# Mutating a minibinder against a carboxypeptidase regulatory-like domain-containing protein

The target was a bacterial carboxypeptidase regulatory-like domain-containing protein.

Target sequence: MLRHLRTPLALFMCTAVLAGCESASRMADSISLPDFGSTTASENDDQRVKRTVAFPEAEYAKLDKTGTSVIKGRMSYDWQGQTIHANRAGISIAPVTTYSAEAAELALAGKTAERADPRAQAYTHIVRTDSNGYFNATGLPAGTFYVAGVIKLPDGTRSPLILSQVQVGRGQTRNIELSR

Starting binder sequence: QQVVFTFNSDDNSPEGREFRRIAEAMDRAYQQAMRELAESGRSLSGDDDDDDLFNRLIIDAMFNAGYYYYKQ

Structure prediction before any mutation:
Amino acid sequence: MLRHLRTPLALFMCTAVLAGCESASRMADSISLPDFGSTTASENDDQRVKRTVAFPEAEYAKLDKTGTSVIKGRMSYDWQGQTIHANRAGISIAPVTTYSAEAAELALAGKTAERADPRAQAYTHIVRTDSNGYFNATGLPAGTFYVAGVIKLPDGTRSPLILSQVQVGRGQTRNIELSR
Amino acid sequence: QQVVFTFNSDDNSPEGREFRRIAEAMDRAYQQAMRELAESGRSLSGDDDDDDLFNRLIIDAMFNAGYYYYKQ
């Protein structure tokens, strides 16, 4: 029984990690779930601003999807004067590219861009922290990455976005504090 | 050379300030997605399906609001 208490998260994390880059893209479509029939969700999709820049295939074609680099660290959030460490939380790692620039400009103008091309998701790595907030993302290519997660807080809510930008060289291990 | 930025970085270089601007934009996109979810009436439980939803919202925020500041 004790082994099964951890096994659902480990099994889900293992299968999710193997399919994470591709499944995250397909799960984005699944996250629009059938019981997500609120007119608010449909109105928000209709109110998204079209991207004016095509998906930058040439930029992504230069990126490796895998390699020997490592980003590891610990995720935490300062909440009401307490440091809350992640407990089996998801960590998303995606390359910094020019594709995000248009979306940032729209968001700063109070607008929401249309959803990203699913091909960008193939370059996203997903790992999970342990119960003490430590994560170890291996198999990364050299590059500059956004590293992001959220933490479930003691009151049952989720933290704001916790984000780092991290440069890692070929075969390098980078240890970070992913904190807010 | 600046190899790591975080929300808590006290880096007042142009790159550090631009990272904070981008981080705020990504967080805004995430918070907007969270509001849309809450307005839909979707109940969030603590099960594995909720974890996948939050991972998707984070990925949306990273791709819809991120900004690479190398041109300034």

All structures and binding effects described here were predicted by computation rather than measured.

## Trial 1

Introduced into the starting binder, F19E, D51I and I58R were a large setback for predicted binding. No reliable pose emerged. Binder Phe19 and Ile58 had rested against target Leu163 and Val150, respectively, while binder Asp51 had paired with target Arg128 and Arg158. Burying charges and removing salt bridges were both plausible costs. The starting binder remained the working design.

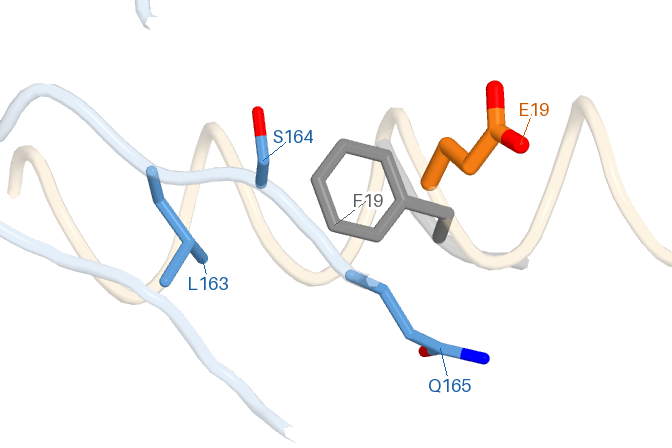
F19E overlaid on the earlier pose near target Leu163, Ser164 and Gln165, with the old side chain gray, the new one orange and target residues blue. Dashes in these pictures mark polar contacts in a single prediction; the description keeps to bonds found in a majority of the models.

## Trial 2

The D51E, I59M and F63G mutations were neutral for modelled binding and were not kept. In a shifted pose, Glu51 in the binder's second helix still paired with target Arg158. Binder Met59 added contact with target Ile126, perhaps offsetting the loss of the ring against target Ala94.

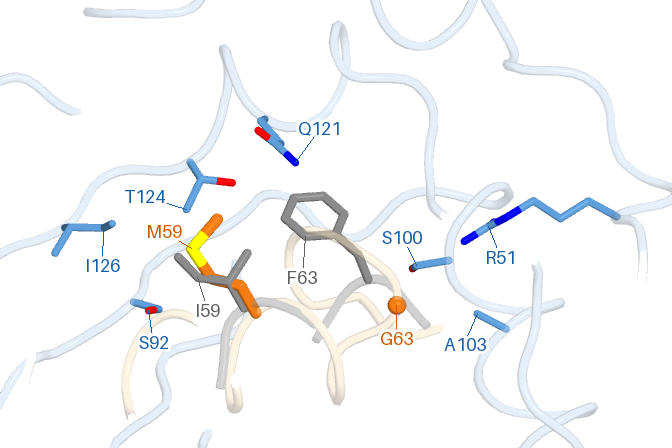
F63G and I59M near target Arg51, Thr124 and Ile126.

## Trial 3

There was reason to expect that N8D, A25M and E39K made binding much weaker, and they were discarded. Binder Asn8 had hydrogen-bonded to target Ser179, binder Ala25 had touched target Leu108, and binder Glu39 had lacked a steady partner. The variant could not be placed reliably, leaving the cause unresolved.

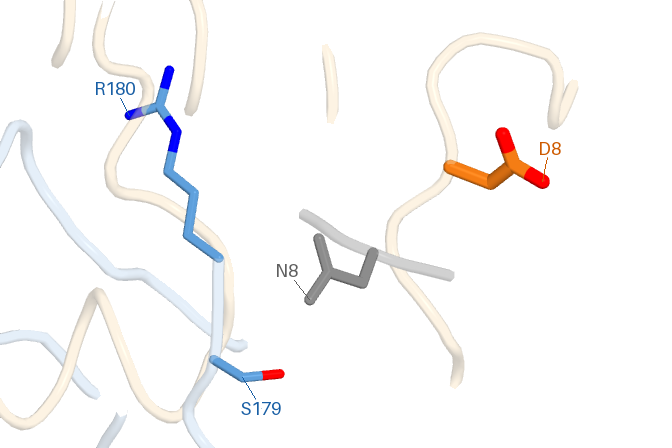
N8D overlaid on the earlier pose beside target Ser179 and Arg180.

## Trial 4

Together, Q2I, F5H, Y30R and F54Y were a large setback for predicted binding and were rejected. No dependable pose was found. Binder Tyr30 had covered target Val150, a nonpolar site probably ill suited to arginine, although the other mutations could also have contributed.

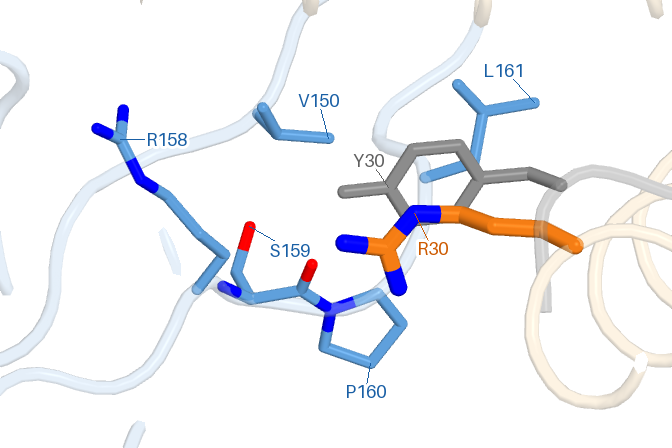
Y30R overlaid on the earlier pose near target Val150, Arg158 and Leu161.

## Trial 5

The F5Y, E18R, M26F and F63H mutations helped predicted binding and entered the working design. The pose shifted. In the binder's first helix, Arg18 formed a salt bridge with target Glu105, which the former glutamate could not do, and the larger Phe26 added contact with target Ala104. Binder His63 lay against target Ala120 and Gln121 instead of Ala94, while binder Tyr5 preserved the backbone hydrogen bonds. No single mutation could be credited.

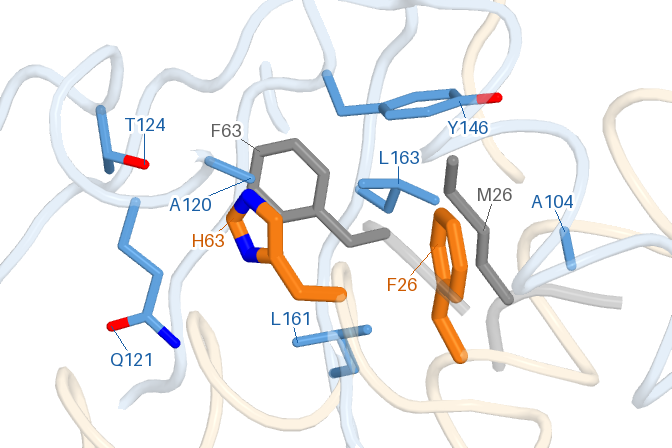
F63H and M26F near target Ala104, Ala120, Gln121 and Tyr146.

## Trial 6

F7M and F26M were expected to make binding weaker and were not kept. Binder Met7 touched the same target residues as before, but binder Met26 no longer reached target Ala104. Polar contacts also disappeared elsewhere, including the salt bridge from binder Asp60 to target Arg115, so the cost may have been partly indirect.

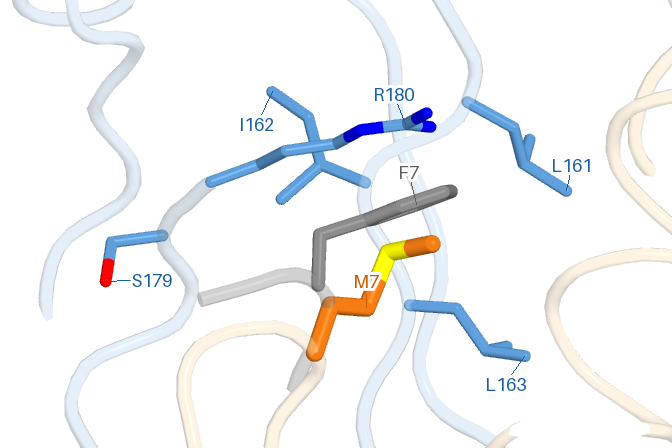
F7M beside target Ile162, Leu163 and Arg180.

## Trial 7

Introduced into the working design, R18K, A25V and D60W were a large setback for computed binding and were dropped. The pose moved, and salt bridges to target Glu105 and Arg115 vanished, even though binder Lys18 remained positive. New nonpolar contacts, from binder Val25 to target Ala104 and binder Trp60 to target Leu33, apparently did not compensate.

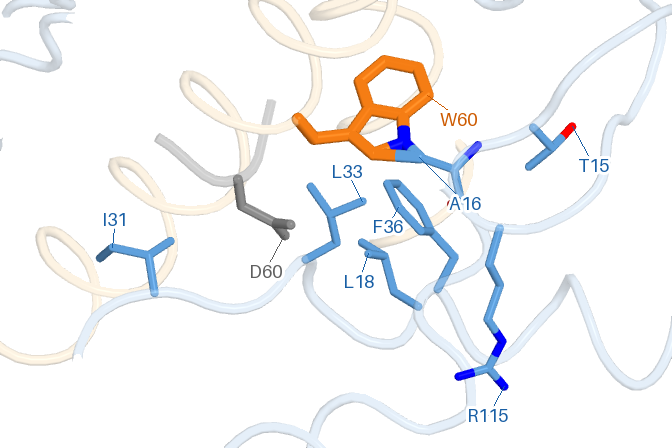
D60W near target Leu33, Phe36 and Arg115.

## Trial 8

The A65P and G66A mutations helped modelled binding and were carried forward. In the loop after the binder's second helix, Pro65 settled against target Ala103 and Ala107, which alanine had only grazed. Binder Ala66 added packing against target Leu106 and Ala107 and kept a backbone hydrogen bond to target Ala113. Both mutations restrict backbone motion and may have steadied the loop.

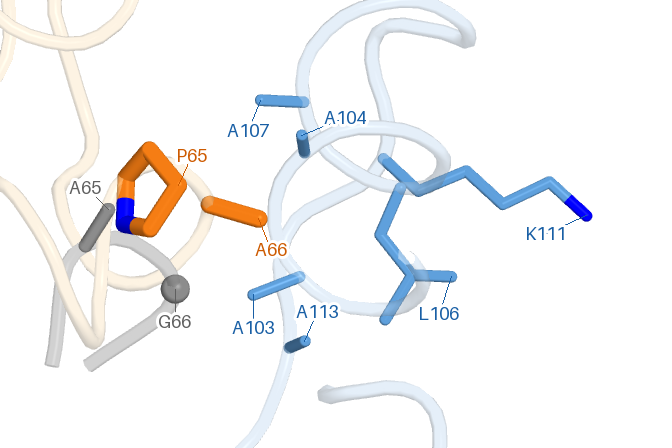
G66A and A65P near target Ala103, Leu106, Ala107 and Ala113.

## Trial 9

There was reason to expect that F7A, D50E, D51L and Y68D made binding much weaker, and none was retained. In an altered pose, binder Ala7 lost the packing against target Ile162, Leu163 and Arg180, probably because it was too short. Binder Leu51 gave up its salt bridges, and binder Asp68 lost the hydrogen bond to target Arg115. New pairing of binder Glu50 with target Lys152 and Arg158 seemed insufficient.

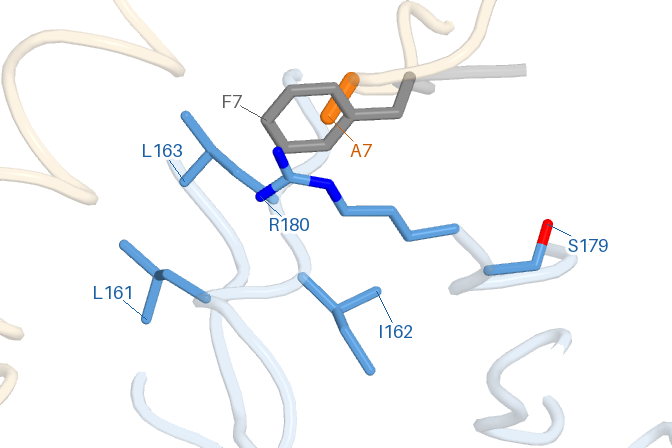
F7A beside target Ile162, Leu163 and Arg180.

## Trial 10

As a pair, D52I and P65F were a large setback for predicted binding and were rejected. The binder shifted, and neither new side chain found a steady partner. Isoleucine removed a salt bridge to target Arg128, while phenylalanine may have been too bulky for proline's site.

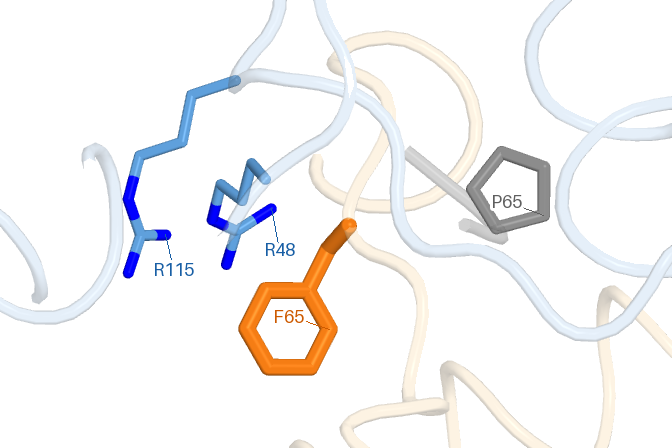
P65F near target Arg48 and Arg115, with the old binder overlaid on the new pose.

## Trial 11

The T6S and N8D mutations were neutral for computed binding, and the working design stood. Binder position 6 remained peripheral. Binder Asp8 lost the hydrogen bond to target Ser179 but stayed against target Arg180. That bond thus appeared dispensable, and N8D alone was unlikely to explain trial 3.

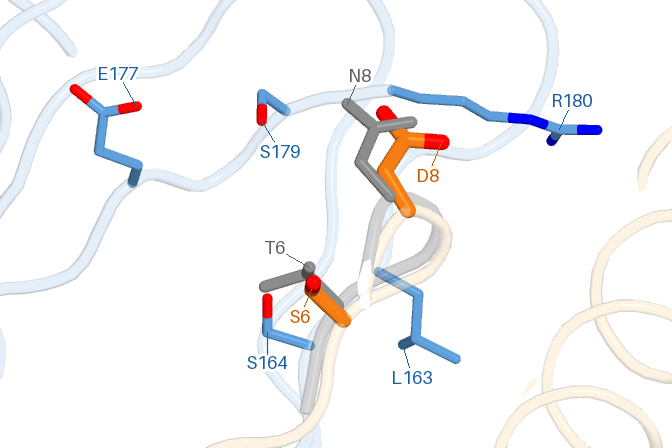
N8D and T6S near target Ser164, Ser179 and Arg180.

## Trial 12

D27V, D51W and N64F were expected to make binding much weaker and were discarded. The pose became uncertain. Binder Asp27 had bonded to target Arg180 and the Leu161 backbone, binder Asp51 to target arginines, and binder Asn64 to the target Ala116 backbone. The hydrophobic replacements presumably could not satisfy these polar partners.

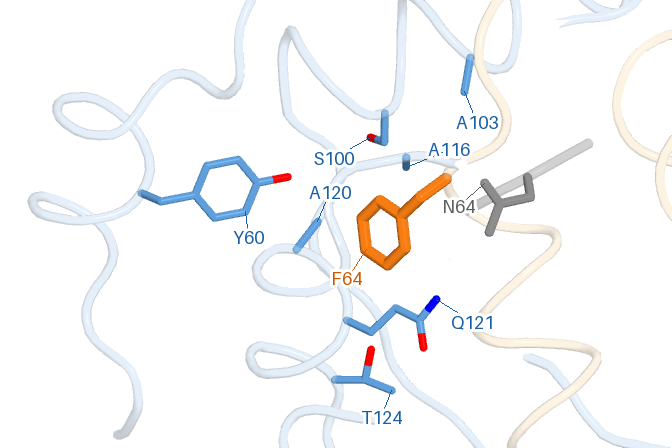
N64F overlaid on the earlier pose near target Ala116, Ala120 and Gln121.

## Trial 13

Introduced together, R21K, Y67F and Y68H were a neutral change for predicted binding and were not adopted. Binder position 21 still only brushed target Leu108. Binder Phe67 kept its contacts with target Arg48 and Arg115, suggesting that the hydroxyl was unnecessary. Binder His68 traded a hydrogen bond to target Arg115 for contact with target Phe36.

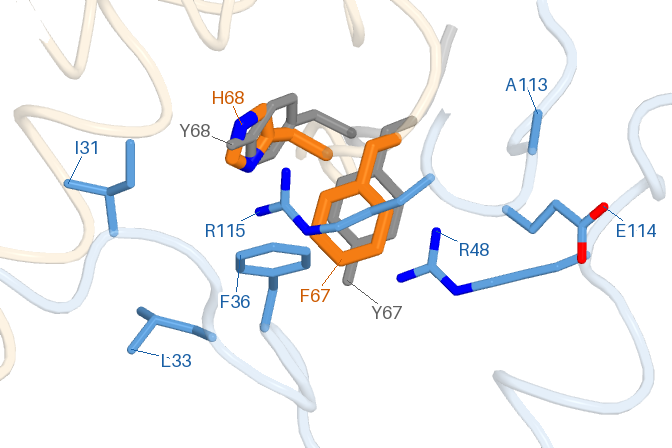
Y67F and Y68H near target Phe36, Arg48 and Arg115.

## Trial 14

The F7M, F26V and F54I mutations helped predicted binding and joined the working design. Binder Met7 and Ile54 kept their predecessors' partners, while binder Val26 exchanged target Tyr146 for Leu161. Elsewhere, binder Ala23 reached target Leu163, and binder Asp51 switched from target Arg128 to Lys152. Slimmer side chains may have let the helices seat better. F7M had also appeared in the unfavorable trial 6, so its own effect remained unclear.

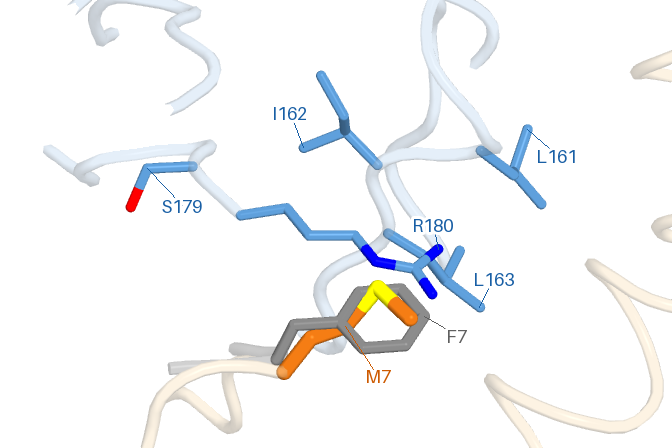
F7M among target Leu161, Ile162, Leu163 and Arg180.

## Trial 15

There was reason to expect that the reversions I54F and P65A made binding much weaker, and neither was kept. Binder Phe54 still touched target Arg158, but binder Ala65 only skimmed target Ala103 and Ala107. The pose shifted, and binder Asp51 lost target Lys152. As in trial 10, removing proline may have mattered, although neither trial isolated it.

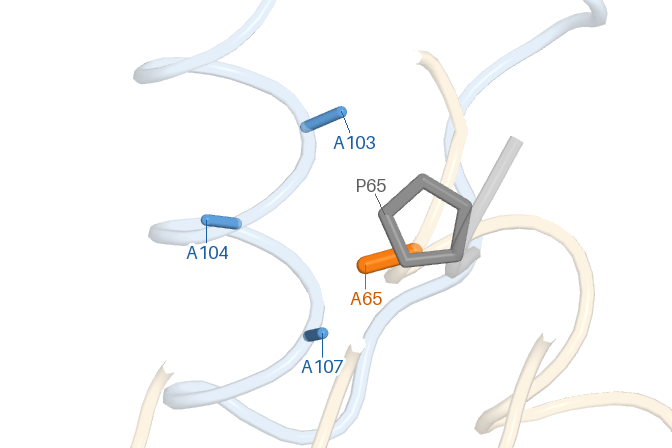
P65A beside target Ala103, Ala104 and Ala107.

## Trial 16

In the working design, V26M and D47G were a neutral change for modelled binding and were not retained. Binder Met26 regained target Tyr146 at the expense of Leu161, apparently an even trade. Binder Asp47, in the loop between the helices, had little contact to lose.

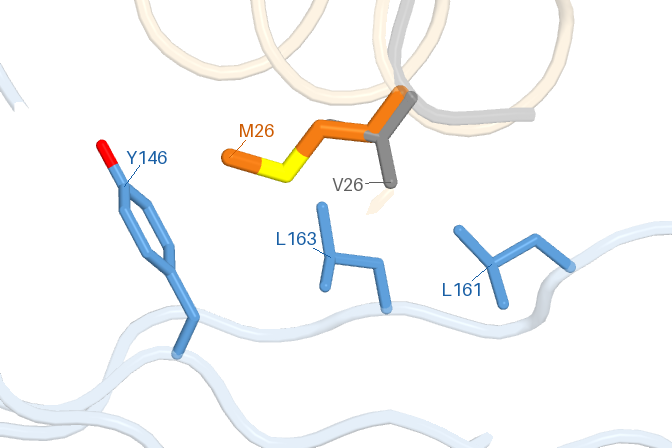
V26M near target Tyr146, Leu161 and Leu163.

## What the target wants from a binder

The best design came from trial 14 and was predicted to bind far better than the start, with a confidently modelled interface. It carried F5Y, F7M, E18R, M26V, F54I, F63H, A65P and G66A.

Final binder sequence: QQVVYTMNSDDNSPEGRRFRRIAEAVDRAYQQAMRELAESGRSLSGDDDDDDLINRLIIDAMHNPAYYYYKQ

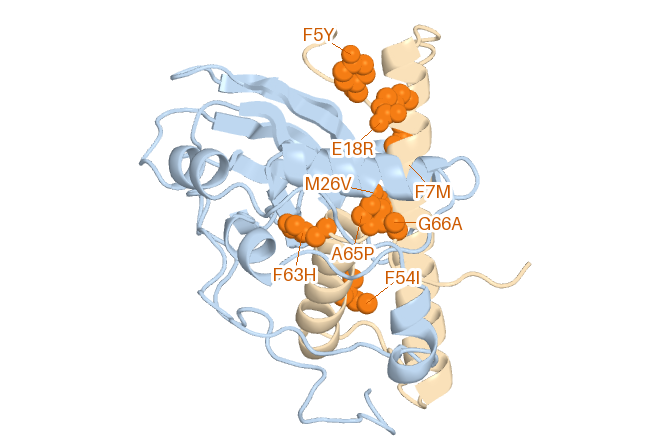
The final complex, with the target pale blue, the binder pale orange and side chains that differ from the start as orange spheres.

The predictions favor a nonpolar center, with binder positions 7, 19, 22, 26, 30, 58 and 62 covering the target surface around Tyr146, Val150, Leu161 and Leu163. Position 7 appears to need a substantial side chain, such as methionine or phenylalanine, whereas 26 accepts several hydrophobic shapes. Alongside, binder residues 3 and 5 pair through their backbones with target Gln167 and Gln165.

Around this center, the favored designs match charges: binder Arg18 faces target Glu105, and binder acids at 27, 51, 52 and 60 face target Arg180, Arg158, Arg128 and Arg115, respectively. The best also places binder Ile54 against target Arg158, and compact binder Pro65 and Ala66 against the target helix around Ala107.

The predictions disfavor charges in the nonpolar center, hydrophobic replacements for the paired acids, and loss of binder Pro65. Because mutations were always tested in groups, each of these preferences remains an inference.